The binder covered the edge and one face of a β-sheet in holo-[acyl-carrier-protein] synthase from Clostridia, a surface of hydrophobic side chains bordered by charged ones.

Target sequence: MLIGADILDLERIKIIERKKSILCRLFTPLELESTVKLNYREKIITLGSMLAAKEAVAKALGTGFTDTIGTQDIQIIINENGERKIEFLNTAKSFADELGVTEAHLTIDTENKLVVALVALERGFFI

Starting 65-residue minibinder: QKVVKQYVTKLPGGGSFSYPEDVTPEALKALLRMLEELKKKRKDPEVIKRYDEQIEAVKEALAKL

Computed backbone of the complex, before any changes:
Amino acid sequence: MLIGADILDLERIKIIERKKSILCRLFTPLELESTVKLNYREKIITLGSMLAAKEAVAKALGTGFTDTIGTQDIQIIINENGERKIEFLNTAKSFADELGVTEAHLTIDTENKLVVALVALERGFFI
Amino acid sequence: QKVVKQYVTKLPGGGSFSYPEDVTPEALKALLRMLEELKKKRKDPEVIKRYDEQIEAVKEALAKL
Repeated sequence: MLIGADILDLERIKIIERKKSILCRLFTPLELESTVKLNYREKIITLGSMLAAKEAVAKALGTGFTDTIGTQDIQIIINENGERKIEFLNTAKSFADELGVTEAHLTIDTENKLVVALVALERGFFI
Repeated sequence: QKVVKQYVTKLPGGGSFSYPEDVTPEALKALLRMLEELKKKRKDPEVIKRYDEQIEAVKEALAKL
């Protein structure tokens, strides 16, 4: 099992959010679409939660973000009940498959102006 | 990218933990609660060991604040 965690300052997201080119580099179109109906405070928390989750995934994979696996290759899906799930895309999917990742767990909490993300990747030693 | 120093801790069993230089005790305590709750659900000693390694790394970060 692989574990990654990240703690992210939401003030950094306020800076990023002002620059559409940076937003489009860091987040998938689906992730950005998920924020359209949110007020500003909710948007900042949601963007911060998704970025902290992506960082935690990259740490659990042991790669960080590189030219090969970037923020666009890890997508955070928000369900109707507010549950957040990890989707590996492109090269990140290929790499997760090579590591034998069978299940990904994501936990996110907000403490004042900080977002806390924890990722646990299960590996299929019995598959 | 904004210049706020990030501390990164790599774990013996793999994975890593990072936090900003201006992290609060409350954020680290939240992460400890998350880890403890997930650990309680596990029975495999090797999995519990991976959680304990992460827990110790977070406690060490908390102690430096």

All structures here were modelled, and every gain, loss or tie was calculated rather than measured.

At the start, the binder's second strand paired with the target's edge strand, with binder S16 and S18 hydrogen-bonding to the backbone of target I3, A5 and I7. Its first helix crossed the sheet face, setting L31, M34, L35 and L38 around target L118, and its second helix covered target M1 and I3. Each variant was built on the best design so far, the working design, and compared with it.

L28I+M34Y+Y51F lowered predicted affinity. Binder M34 had stretched across target T107, I108, D109, V116 and L118, while Y51 covered target M1 and I3, and L28 only grazed target I7. A rigid tyrosine may have fitted poorly where flexible methionine lay, but the variant could not be placed reliably and no edit could be singled out.

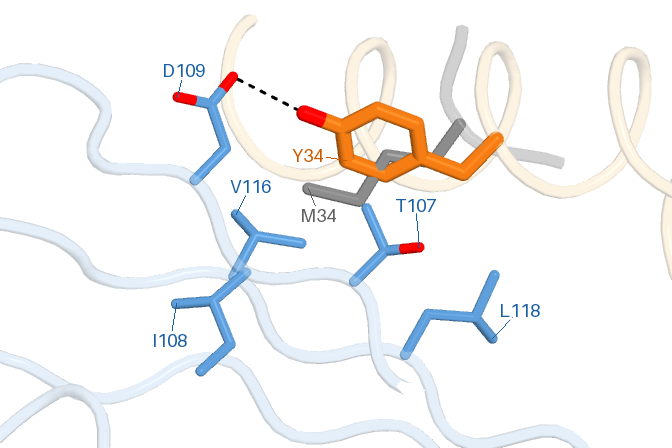
M34Y is shown with target T107, I108, D109, V116 and L118, with the old side chain gray, the new one orange and target residues blue. In every panel, a dashed line is a polar contact in that particular model; some don't hold up in repeat predictions, and the text doesn't count them.

P20I+R33M+L35Y made binding far less likely, by the model. Binder P20 had rested on target I7 and L35 on target L118, while R33 formed a salt bridge with target E111. Methionine could not supply that charge, and tyrosine added bulk over the sheet, though the pose was too uncertain to show which mattered.

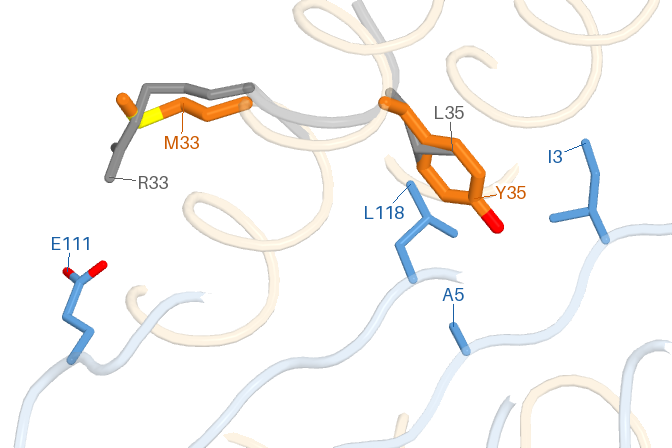
L35Y and R33M are shown with target I3, A5, E111 and L118.

With R42L+R50W, predicted affinity fell. Leucine could not replace the salt bridge from binder R42 to target E122, and tryptophan put a large ring where R50 had only brushed target M1 and I3. No dependable pose emerged to test either explanation.

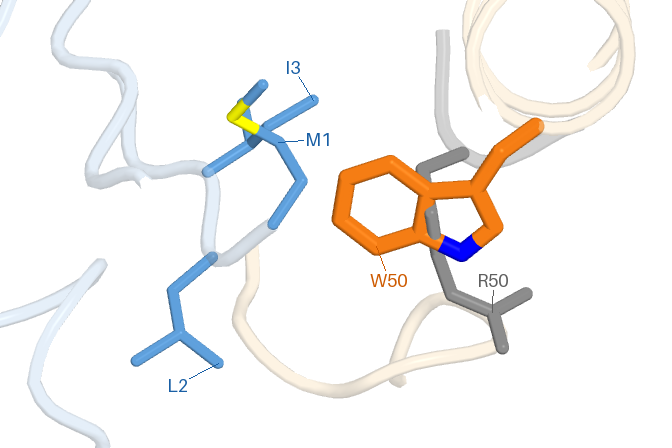
R50W is shown with target M1, L2 and I3.

S16A raised predicted affinity and became the working design. Alanine kept the backbone hydrogen bond to target A5 and gained contact with target K59, although the bond to target I3 and the contact of binder Y51 with target M1 dropped out. A methyl group may have suited the hydrocarbon stem of the lysine better than a hydroxyl did.

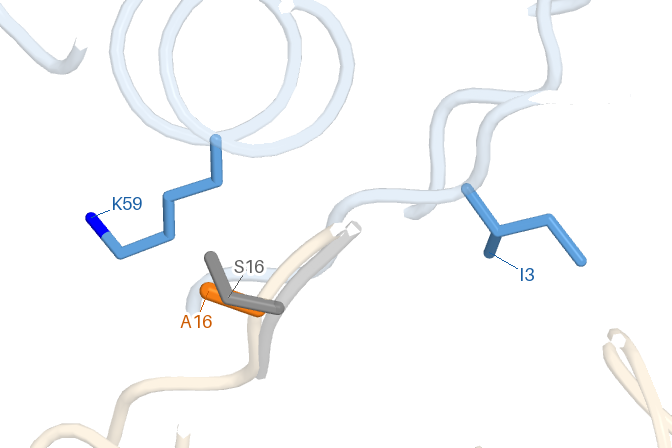
S16A is shown with target I3 and K59.

S18Q was much less likely to bind, by the model. Binder S18 had paired its backbone with target A5 and I7 while also hydrogen-bonding to target D6 and K59. Glutamine left no reliable pose, suggesting that polarity alone was insufficient and that the side chain had to be short.

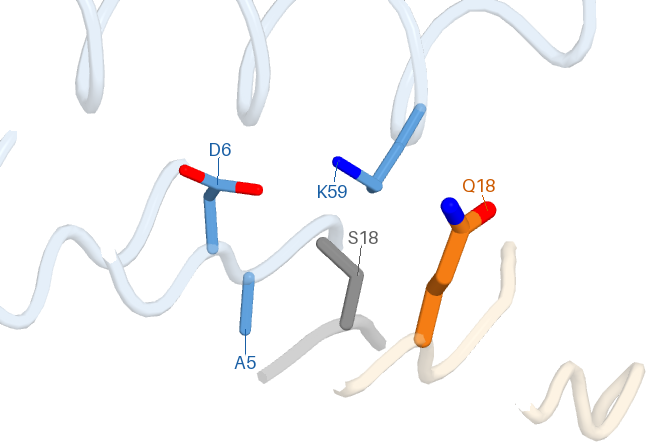
S18Q is shown with target A5, D6 and K59.

S18W+D22K+E26N also sent predicted affinity sharply down. Lysine removed the like-charge pairing of binder D22 with target D9, but also its salt bridge to target K113. Binder E26 had hardly reached target E111. The pose was unresolved, but given the glutamine result, tryptophan in place of the small serine was the likeliest cause.

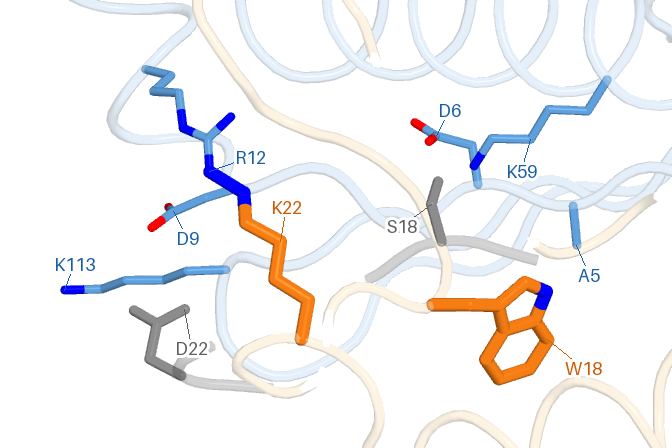
S18W and D22K are shown with target A5, D6, D9, R12, K59 and K113.

R50H gave lower predicted affinity. Histidine, like arginine, only skimmed target M1 and I3, and farther away binder F17 lost contact with target I7. The local contacts did not explain the decline.

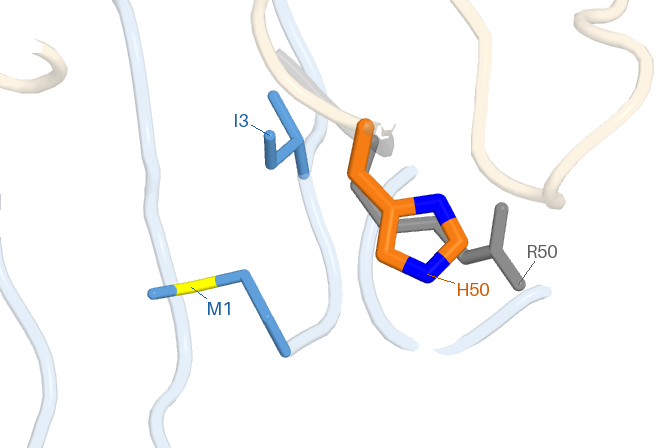
R50H is shown with target M1 and I3.

M34I left predicted affinity about the same and was not kept. The shorter, branched isoleucine still met target T107 and L118 but no longer reached I108, D109 or V116, and binder L38 came away from target L118. Methionine's full reach was apparently dispensable when a hydrophobic side chain remained.

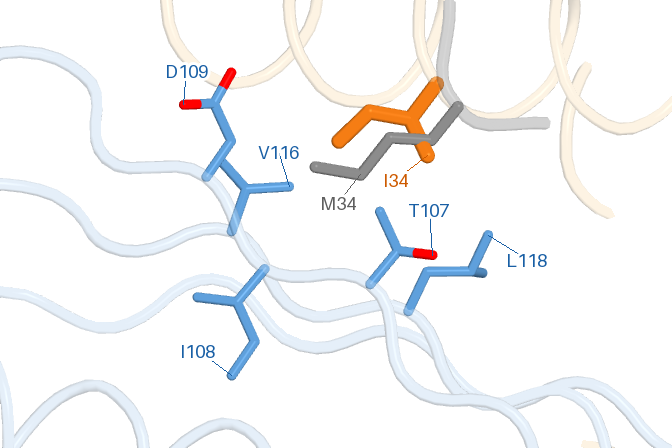
M34I is shown with target T107, I108, D109, V116 and L118.

E26W+A27L reduced the modelled likelihood of binding. Tryptophan spread over target I7, E111, L114 and V116 and hydrogen-bonded to E111, while leucine met target V116 instead of I7 and L114. The binder shifted, gaining contacts along its first helix but losing the backbone bond from its S18 to target I7 and the contacts of its A16 and F17 with target K59 and I7, respectively. Extra bulk on the helix seemed to come at the expense of strand pairing.

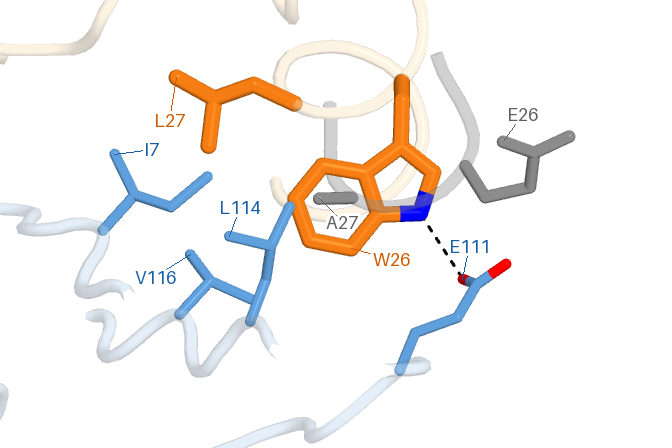
E26W and A27L are shown with target I7, E111, L114 and V116.

For A27V+R33I, predicted affinity was far lower. Binder A27 had nestled against target I7 and L114, whereas R33 had no consistent partner in this working design. Both replacements were β-branched, which helices tend to disfavor, and valine may also have crowded the alanine's site. No trustworthy pose was available to check.

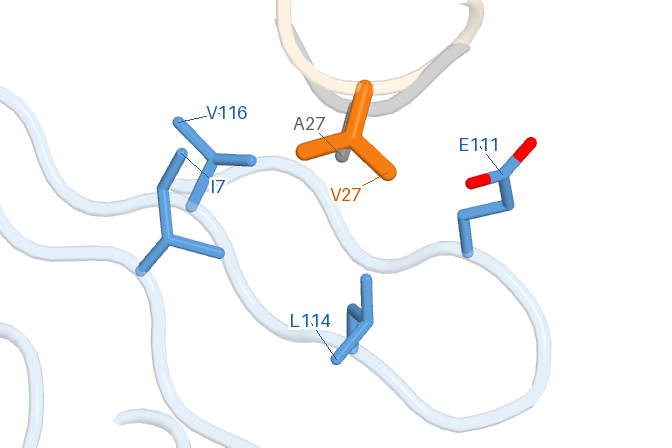
A27V is shown with target I7, E111, L114 and V116.

L35E+L38N was more likely to bind, by the model, and was carried forward. Glutamate still lay against target L118, while asparagine traded its L118 contact for a hydrogen bond to target T107. Binder Y51 regained target M1, but F17 lost target I7 and M34 lost target D109. The new hydrogen bond may have helped, though the edits were not tested separately.

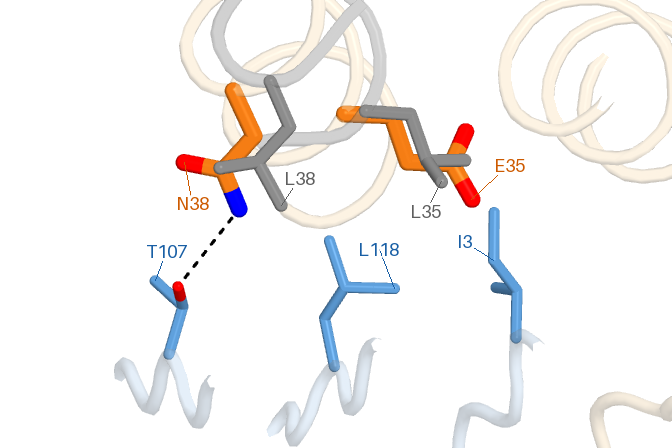
L38N and L35E are shown with target I3, T107 and L118.

N38F+V47A+R50N increased predicted affinity again, giving the next working design. Phenylalanine gave up the hydrogen bond but covered target H105, T107, L118 and A120, a patch broad enough for a ring. Alanine stayed on target M1, and the new N50 both touched that residue and hydrogen-bonded to its backbone. Binder R42 also reached target M1, while M34 lost target I108. Either the ring or the closer grip on the target's N-terminus could have accounted for the gain.

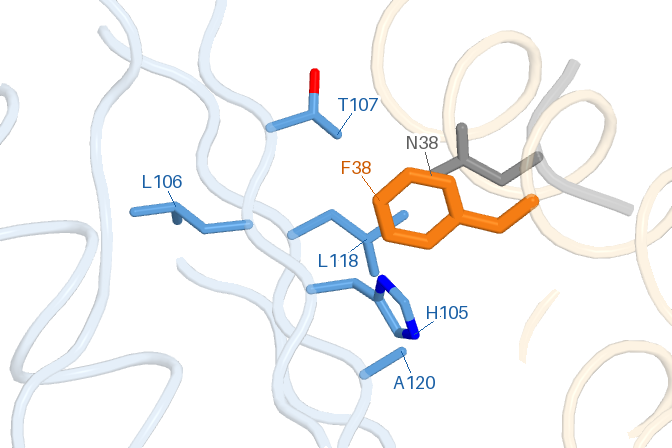
N38F is shown with target H105, L106, T107, L118 and A120.

R33K+F38Y+N50F caused a large drop in predicted affinity. Tyrosine covered the same patch as phenylalanine and added hydrogen bonding to target T107. However, lysine did not maintain the salt bridge that binder R33 made with target E111 in this working design, F50 could not bond to the backbone of target M1, and binder A47 lost M1. Those losses, or the cost of burying a hydroxyl, may have outweighed the new bonding.

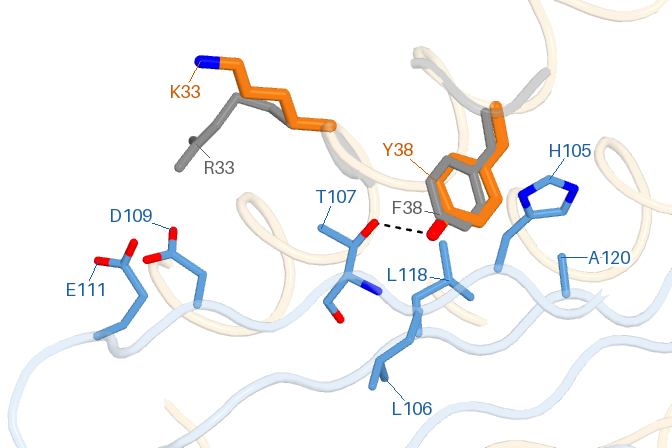
F38Y and R33K are shown with target H105, L106, T107, D109, E111, L118 and A120.

D22N+E35L improved predicted affinity, and both edits were retained. Asparagine turned a like-charge encounter with target D9 into a hydrogen bond. The restored leucine touched target L118 as glutamate had, but without bringing a charge to a hydrophobic surface. Binder Q54 also gained a hydrogen bond to the backbone of target I3. Both edits removed an acid from a plausibly unfavorable setting, and their shares were unknown.

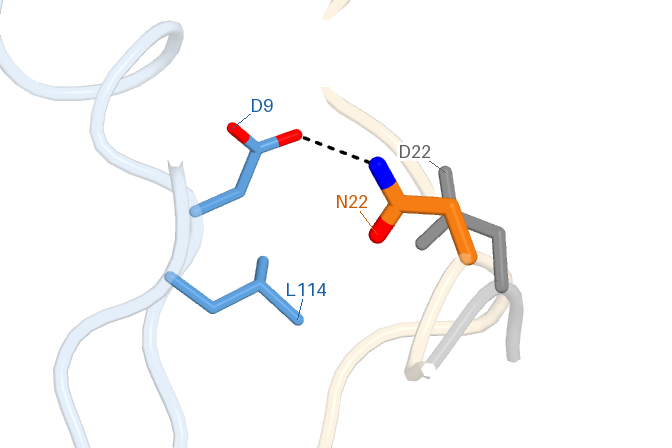
D22N is shown with target D9 and L114.

After Y19L, binding was far less likely, by the model. Tyrosine had lain against target I7, which leucine scarcely reached. Binder Q6 lost its hydrogen bond to the backbone of target I7, and binder A16 lost both its backbone bond to target A5 and its contact with target K59. The tyrosine therefore appeared to support the pairing along the strand.

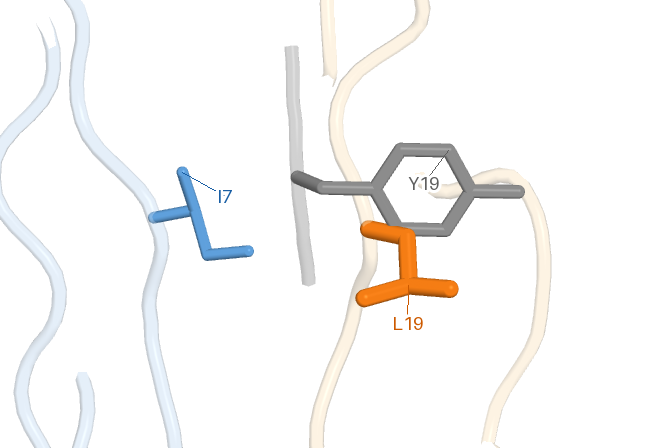
Y19L is shown with target I7.

F17W+Y19I+F38Q lowered predicted affinity greatly. Tryptophan remained on target A5, but isoleucine made little contact with target I7, and glutamine only fringed the patch that binder F38 had covered. Binder Q6, A16 and S18 lost hydrogen bonds to the backbone of target I7, I3 and A5, respectively. The pattern echoed Y19L, although the other edits could have contributed.

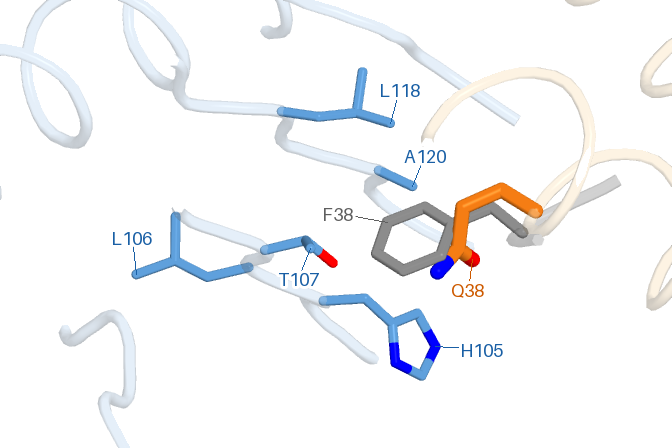
F38Q is shown with target H105, L106, T107, L118 and A120.

V3L+T9V+Q54H had higher predicted affinity and replaced the working design. Where valine had just brushed target I15, the longer leucine settled against target R12 and I15 in a helix. Histidine stayed on target I3 without glutamine's backbone hydrogen bond, and binder position 9 made no lasting target contact before or after. The leucine's reach was the most visible gain, but was not isolated.

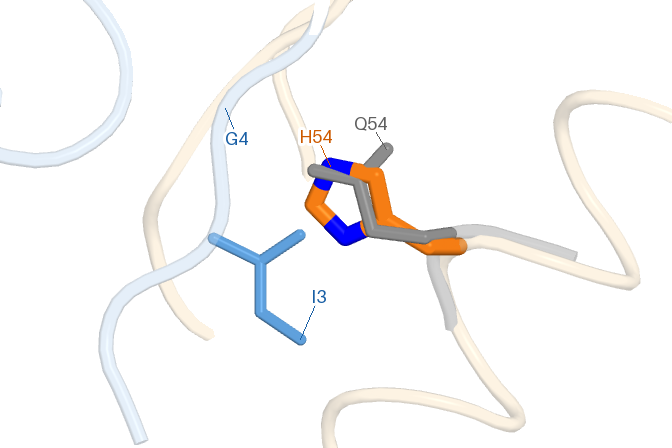
Q54H is shown with target I3 and G4.

L28F+L31Y+M34R was less likely to bind, by the model. Phenylalanine made fuller contact with target I7, and tyrosine kept leucine's contacts with target A5, V116 and L118. Arginine formed a salt bridge with target D109 but left I108, V116 and L118. Since M34I had shed contacts without penalty, the trouble may have been the polar groups introduced over the hydrophobic sheet face.

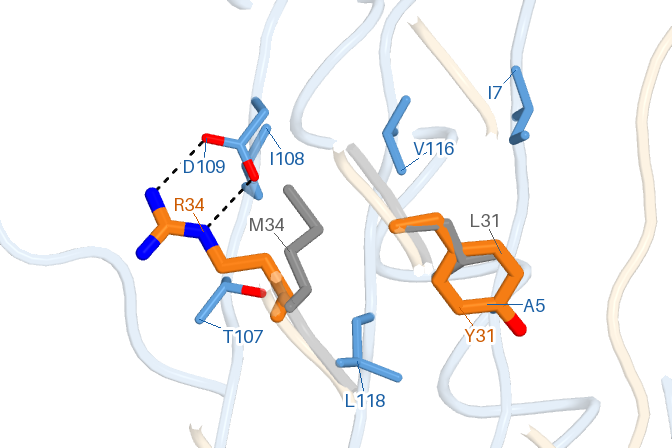
M34R and L31Y are shown with target A5, I7, T107, I108, D109, V116 and L118.

With L3M+G15I+Y19R, predicted affinity dropped steeply. Methionine did not hold leucine's contacts with target R12 and I15, though the new isoleucine reached target I3. Arginine left target I7 and brought its positive charge near target R12. Despite some new contacts elsewhere, binder Q6 and A16 lost their bonds to the backbone of target I7 and A5, as they had with Y19L.

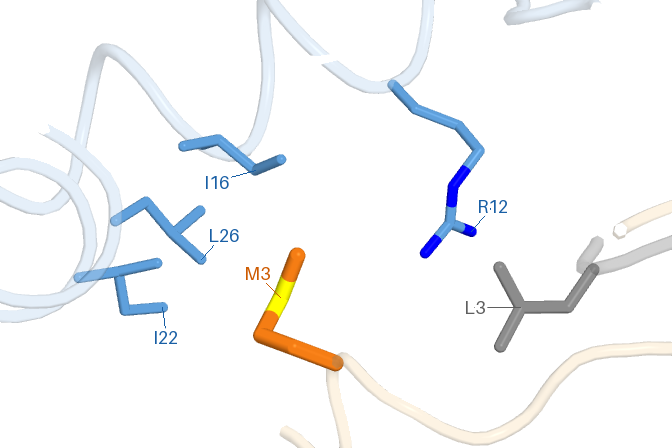
L3M is shown with target R12, I16, I22 and L26, with the old binder laid onto the new pose.

The best design overall was the one reached with V3L+T9V+Q54H. It differed from the start by V3L+T9V+S16A+D22N+L38F+V47A+R50N+Q54H, had a confidently modelled interface, and was far more likely to bind, by the model.

Final sequence: QKLVKQYVVKLPGGGAFSYPENVTPEALKALLRMLEEFKKKRKDPEAIKNYDEHIEAVKEALAKL

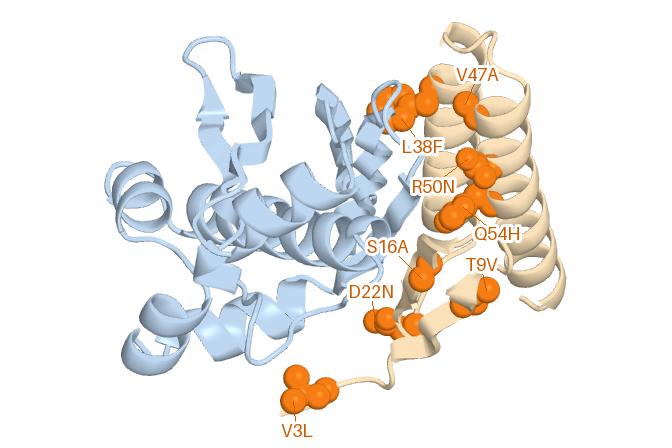
The whole final complex is shown with the target pale blue, the binder pale orange and side chains that differ from the start as orange spheres.

The predictions favored, above all, a binder strand paired with target A5 and I7. Single edits supported alanine at binder position 16 beside target K59, a small serine at 18 for target D6 and K59, and tyrosine at 19 against target I7.

On evidence mostly from combined edits, they favored hydrophobic side chains at binder positions 31, 34 and 35 around target L118, with methionine or isoleucine at 34, a small alanine at 27, and phenylalanine at 38 over target H105, T107, L118 and A120. At the rim, the preferred designs had binder L3 against target R12 and I15, N22 beside target D9, and N50 at target M1, with R33 and R42 facing target E111 and E122.

The predictions argued against enlarging binder positions 18 or 27, losing the ring at 19, placing rings at 50, or putting charge at 34. Added contacts did not pay off in variants that loosened the strand pairing.